User: The target is a glutamine amidotransferase domain-containing protein: MKNIIIINNNLDKNNLKFVKPLMKVVRCPEIHYAEITPEILEDYHGIILSGTPLSDIDAVKRNTPYYQWLKDTDKAVLGICAGHQIIAKIFGSRIIHRKEKHVGMCEVFVDDPHPILNGCSNSFIVYHLHMDVVALPKIFNLLVYSHDQEVELMKHQSKPIWGVQFHPERTKKGRLILHNFIQLV

The starting binder is a nanobody, numbered sequentially along its chain: QVQLQESGGGLVQAGGSLRLSCAASGGTKNIGIMAWFRQAPGKAREFAAGIRRRTPSTDYEDSVKGRFTISRDNAKNTMYLQMNSLKPEDTAVYYCAAQLAGALDFPRDEDEVDYWGKGTQVTVSS

Co-folded model of the target and the binder:
Amino acid sequence: MKNIIIINNNLDKNNLKFVKPLMKVVRCPEIHYAEITPEILEDYHGIILSGTPLSDIDAVKRNTPYYQWLKDTDKAVLGICAGHQIIAKIFGSRIIHRKEKHVGMCEVFVDDPHPILNGCSNSFIVYHLHMDVVALPKIFNLLVYSHDQEVELMKHQSKPIWGVQFHPERTKKGRLILHNFIQLV
Amino acid sequence: QVQLQESGGGLVQAGGSLRLSCAASGGTKNIGIMAWFRQAPGKAREFAAGIRRRTPSTDYEDSVKGRFTISRDNAKNTMYLQMNSLKPEDTAVYYCAAQLAGALDFPRDEDEVDYWGKGTQVTVSS
Repeated sequence: MKNIIIINNNLDKNNLKFVKPLMKVVRCPEIHYAEITPEILEDYHGIILSGTPLSDIDAVKRNTPYYQWLKDTDKAVLGICAGHQIIAKIFGSRIIHRKEKHVGMCEVFVDDPHPILNGCSNSFIVYHLHMDVVALPKIFNLLVYSHDQEVELMKHQSKPIWGVQFHPERTKKGRLILHNFIQLV
Repeated sequence: QVQLQESGGGLVQAGGSLRLSCAASGGTKNIGIMAWFRQAPGKAREFAAGIRRRTPSTDYEDSVKGRFTISRDNAKNTMYLQMNSLKPEDTAVYYCAAQLAGALDFPRDEDEVDYWGKGTQVTVSS
């Protein structure tokens, strides 16, 4: 049995708006980002980093210092939206500020097939809720893109660490990606 | 690590043509944009032309527009710059540049480029 935990990136630890839908799909406990310790993480094989509301413009800057352990972990990790951006920063890449919000359904395209995409077609619909995007870290591979060359799903070249800009819990194909992540833990 | 190797530079008379090539290797699937920058003697490196890997989108600096054509062969991981109607002011070292995916705009400044080639000299005599 593989143990998975969701790290809640919201400022208010009682705000489970972005965590509850994930817990229904993955069926695992959550912990606030400020309460993480190495001892707690040792009990888990997989870790999911939650997204945050658009109004929390400081989430990535505020929360990133709590994630230095990502550099040395052997655990499976999936970062969602804000969590995706935290992973990019930890691994030395930039956050690219957009002028406009991306809210709603968007078509994305598979650039590189991978088991996390099993059952997905070459293009599919996802749910966006972000403004900022990431530059691909040098030690990551691009798996899914949108709009020209924007990074939608990326994977560390040698570690089981993925980042996803969209909210996979919000769509049918997105929930398939979550189930595929569970299988790769 | 992406590695970039330019070729095709040389000496040509004004009004002539040259074709530059840039072969990319290592991690090339992750490249979003390839570009040519050029550096004239005593000047900074300046964007000349760029091409996106995944869409039919190109851009050119005004001074080369209509004379230079950038193209790519993704199967060979190679970018080309066809330079026609060359002028003495086109004399420069031409650098191949690569920017990883996620970029929204073509790179204009050196610090927006992730990988550089070693450069190839183009000299246009009058």

How does it sit?

Reply: All structures and binding effects here are inferred by computation, not observed. In CDR1, K29 forms a salt bridge with target D112, while N30 rests against target L136 and hydrogen-bonds to N141 and the backbone of F140 and L142. In CDR2, R54 pairs with target D111 and leans on Y145. In CDR3, L100 lies against target K138, A101 shares a backbone hydrogen bond with L136, and L104 nestles against I96, R98 and V133.

User: What does I31G+G32R+R54A do? I31 and G32 in CDR1 make no stable contact, while R54 holds target D111 and Y145.

Reply: The variant ranks far worse, with no reliable placement on the target. Alanine cannot keep the salt bridge, and the other replacements may reshape CDR1, but their effects can't be separated.

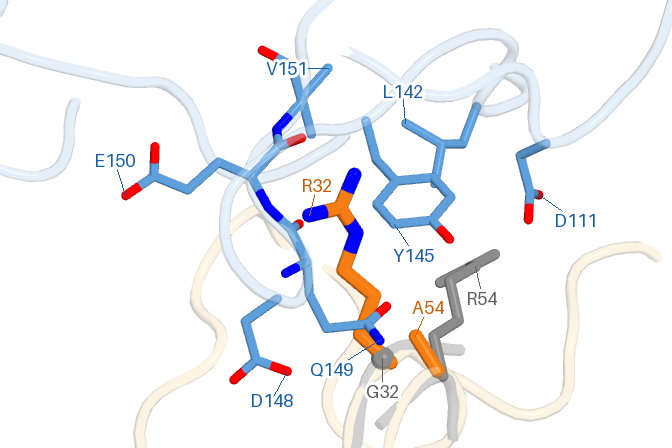
R54A and G32R overlaid on the earlier pose near target D111, Y145 and E150, with old side chains gray, new ones orange and target residues blue. These views use one predicted model apiece and draw its polar contacts as dashes; the description keeps to bonds found in a majority of the models.

User: And T55L+A101V? T55 in CDR2 has no regular partner, and A101 bonds to the backbone of target L136.

Reply: The calculation strongly disfavors it and finds no trustworthy binding mode. A branched valine might crowd that close backbone pairing, though T55L could also contribute.

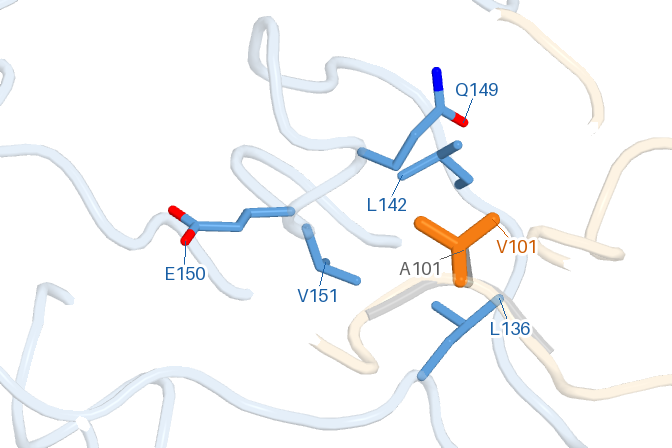
A101V near target L136, L142 and E150.

User: In L100F+G102Q, L100 starts against target K138, and G102 in CDR3 grazes target I96, V133, V134, A135, E150 and V151.

Reply: This comes out far behind in the prediction, without a dependable pose. With so many neighbors, position 102 may lack room for glutamine; the larger ring at 100 is another suspect.

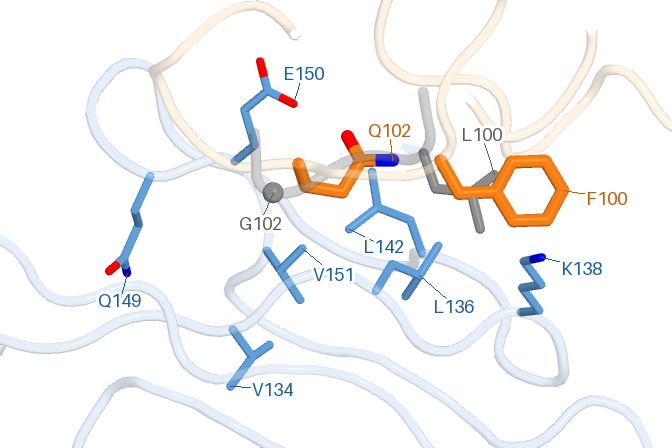
G102Q and L100F near target V134, K138 and E150.

User: What about N30F+R52N? N30 hydrogen-bonds to target F140, N141 and L142, while R52 in CDR2 has no consistent contact.

Reply: It is computed to be highly unfavorable, and its placement is uncertain. Phenylalanine cannot reproduce the amide's hydrogen bonds, a plausible cause, although R52N is not tested separately.

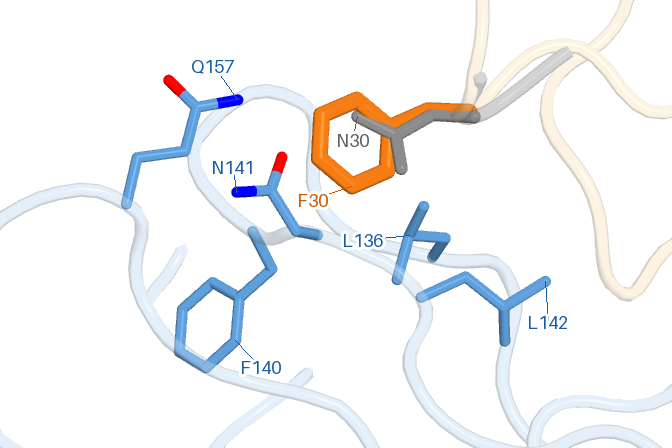
N30F overlaid on the earlier pose beside target F140, N141 and L142.

User: G32F+G102D replaces two glycines, the first free of steady contact and the second skimming the target around V134 and E150.

Reply: The modelled interaction gets much weaker, and no clear pose emerges. Either side chain could strain its loop, and aspartate may also be repelled by target E150.

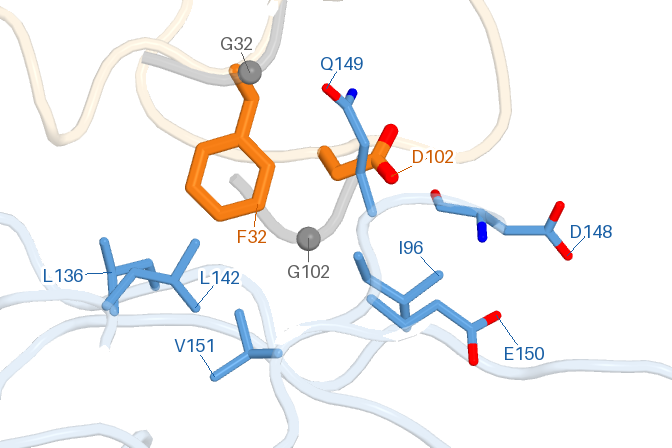
G102D and G32F near target I96, L136 and E150.

User: How does K29R+A103T fare? K29 pairs with target D112, and A103 in CDR3 just brushes target I96.

Reply: It ranks better and becomes the baseline. R29 gives up the salt bridge but stays against D112 and hydrogen-bonds to the backbone of target D111. T103 settles onto I96, while L104 loses target R98. Arginine's reach and threonine's added surface could each help.

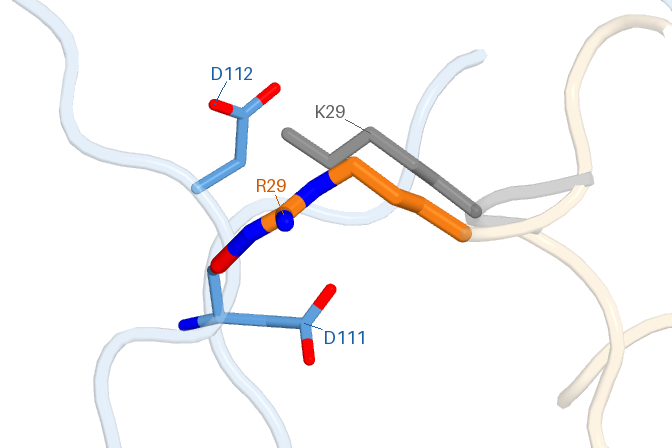
K29R beside target D111 and D112.

User: Then R29K+G102E? R29 engages target D111 and D112, and the G102 backbone now hydrogen-bonds to target E150.

Reply: The prediction puts it far behind, with no credible docking, so the baseline stays. Lysine at 29 allowed a pose in the starting design, so suspicion falls on glutamate, which brings bulk and negative charge next to E150.

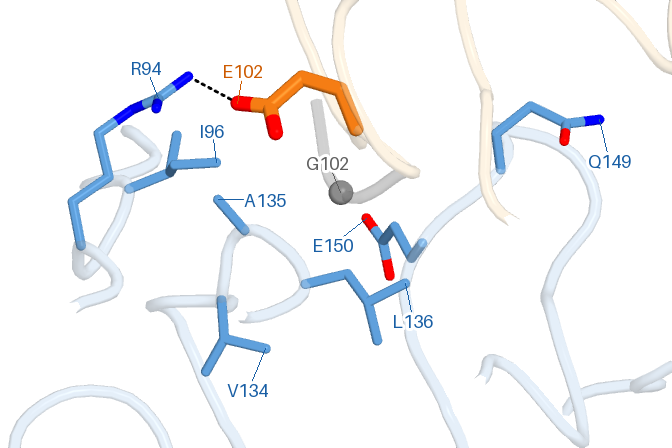
G102E near target V134, A135 and E150.

User: L100I+T103G+D114L is all in CDR3. L100 lies against target K138, T103 against I96, and D114 only skims K138.

Reply: It is heavily disfavored by the calculation, and the complex is poorly defined. Glycine may loosen the loop, isoleucine may fit differently, and leucine removes a negative charge near K138. No single cause stands out.

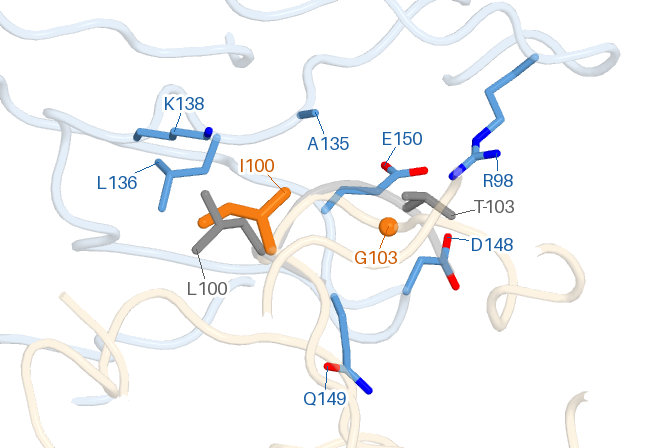
T103G and L100I near target A135, K138 and E150.

User: What of Q99L+D105S? Neither CDR3 residue holds a contact with the target.

Reply: The modelled interaction gets stronger, making this the baseline. The new residues still have no stable partners, but binder R52 gains a salt bridge with target E150, and L104 gains contact with target I96 and R98 as T103 leaves I96. The effect seems indirect, perhaps through loop shape or through shedding a negative charge near an acidic patch.

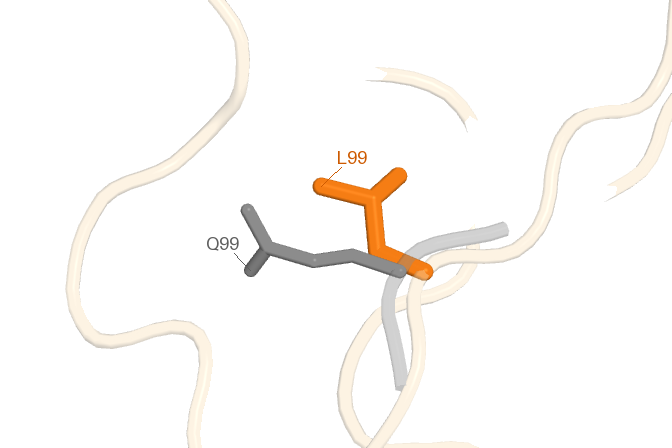
Q99L, with no target residue close enough to be drawn.

User: And G102F+L104K? G102 bonds through its backbone to target E150, and L104 sits among target I96, R98, V133 and Q149.

Reply: That ranks far below the baseline and has no convincing pose. A ring probably overfills position 102, while lysine would bring positive charge to a partly greasy patch beside R98.

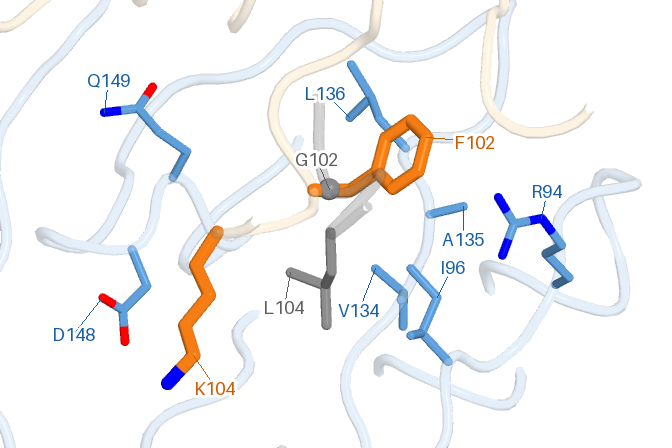
G102F and L104K near target I96, V134 and Q149.

User: In L100S+Y115S, L100 rests on target K138, which Y115 in CDR3 touches lightly.

Reply: It is computed to be very unfavorable, though a pose survives. S100 only grazes target A135 and L136, and S115 has no lasting contact. Binder R54 gains contact with target E150, but N30 loses its bond to L142. The two small serines probably leave the long side chain of K138 unsupported.

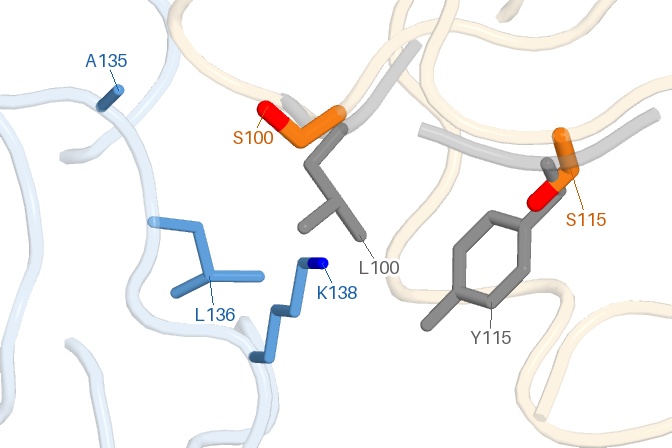
L100S and Y115S near target A135, L136 and K138.

User: What happens with R29Y+T103N? R29 bonds to target D111 and touches D112, while T103 now just brushes target R94 and E150.

Reply: It ranks about level, so the baseline stays. Y29 lies against D111 without the hydrogen bond, N103 makes one to R94, and binder N30 gains packing against target N141. Gains and losses may cancel, or both positions may simply be tolerant.

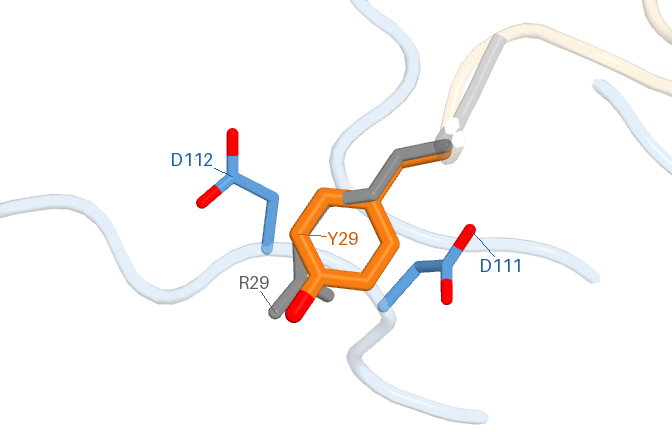
R29Y beside target D111 and D112.

User: How about G32N+L104P+D114L? G32 now grazes target E150, L104 fills its patch at target I96 and V133, and D114 skims target K138.

Reply: It falls far behind in the prediction, which cannot place it reliably. Proline constrains the backbone and lacks leucine's reach, but the other two replacements could matter as well.

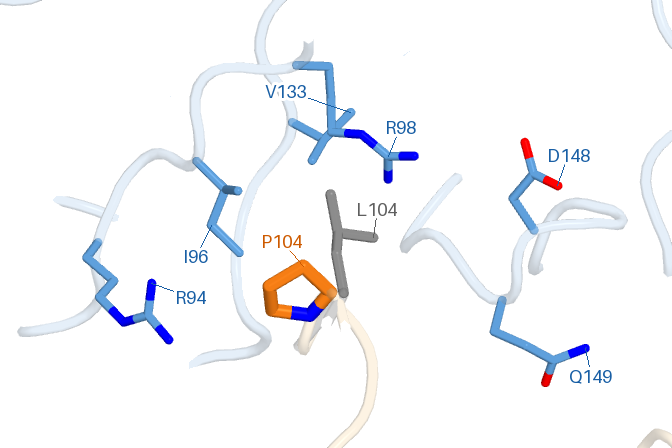
L104P near target I96, R98 and V133.

User: And L104F+D114I? L104 contacts target I96, R98, V133 and Q149, and D114 sits at the edge of K138.

Reply: The calculation disfavors it, plainly though not drastically. F104 keeps R98, V133 and Q149 and adds target D148, but loses I96. I114 lies against K138, and binder R29 gains packing with target D111. The flat ring may suit the patch less well than leucine, or the lost charge near K138 may be the cost.

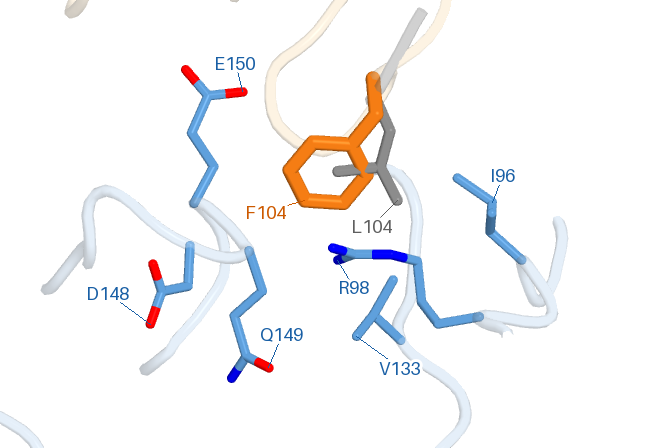
L104F near target I96, R98, V133 and D148.

User: What about T28V+T55K+T103V? T28 in CDR1 has no steady partner, T55 grazes target H147, and T103 brushes target R94 and E150.

Reply: This comes out ahead in the prediction and becomes the baseline. V28 remains without a partner, and V103 lightly touches target R94, I96, A135 and E150. K55 lies along H147 and hydrogen-bonds to its backbone. That is the clearest new contact, and a positive charge should suit this acidic region, but the three replacements share the credit.

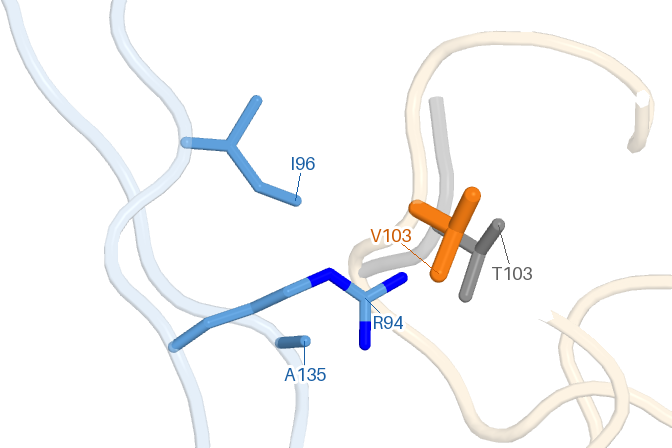
T103V near target R94, I96 and A135.

User: Which design is best overall?

Reply: That one, which ranks far better than the start and has a confidently predicted interface. It carries T28V+K29R+T55K+Q99L+A103V+D105S: QVQLQESGGGLVQAGGSLRLSCAASGGVRNIGIMAWFRQAPGKAREFAAGIRRRKPSTDYEDSVKGRFTISRDNAKNTMYLQMNSLKPEDTAVYYCAALLAGVLSFPRDEDEVDYWGKGTQVTVSS

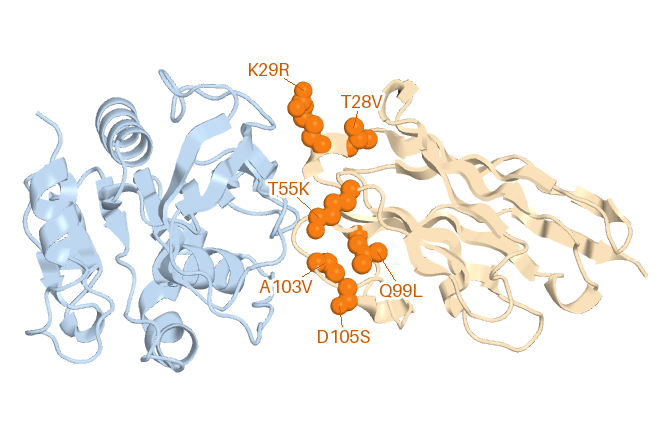
The whole final complex, with the target pale blue, the binder pale orange and side chains that differ from the start as orange spheres.

User: So what does this target want from a binder?

Reply: The predictions favor positive side chains facing its acidic loops. In the best design, binder R29 forms a salt bridge with D111, R54 pairs with both D111 and E150, and K55 reaches the backbone of H147. They also favor keeping the small amide of N30, which bonds to the target strand from F140 to L142.

In CDR3, they favor small residues at 101 and 102, whose backbones bond to target L136 and E150, flanked by L100 against K138 and L104 against I96, R98 and V133. D114 adds a backbone bond to K138. Position 103 accepts several modest side chains, and 29 appears to tolerate tyrosine.

The main thing to avoid is a larger side chain at 102, since every such variant loses its pose, as does every variant replacing G32. Replacing L100, L104 or D114 also always accompanies a weaker predicted interaction. Because the replacements all come in combinations, these patterns remain inferences about the individual positions.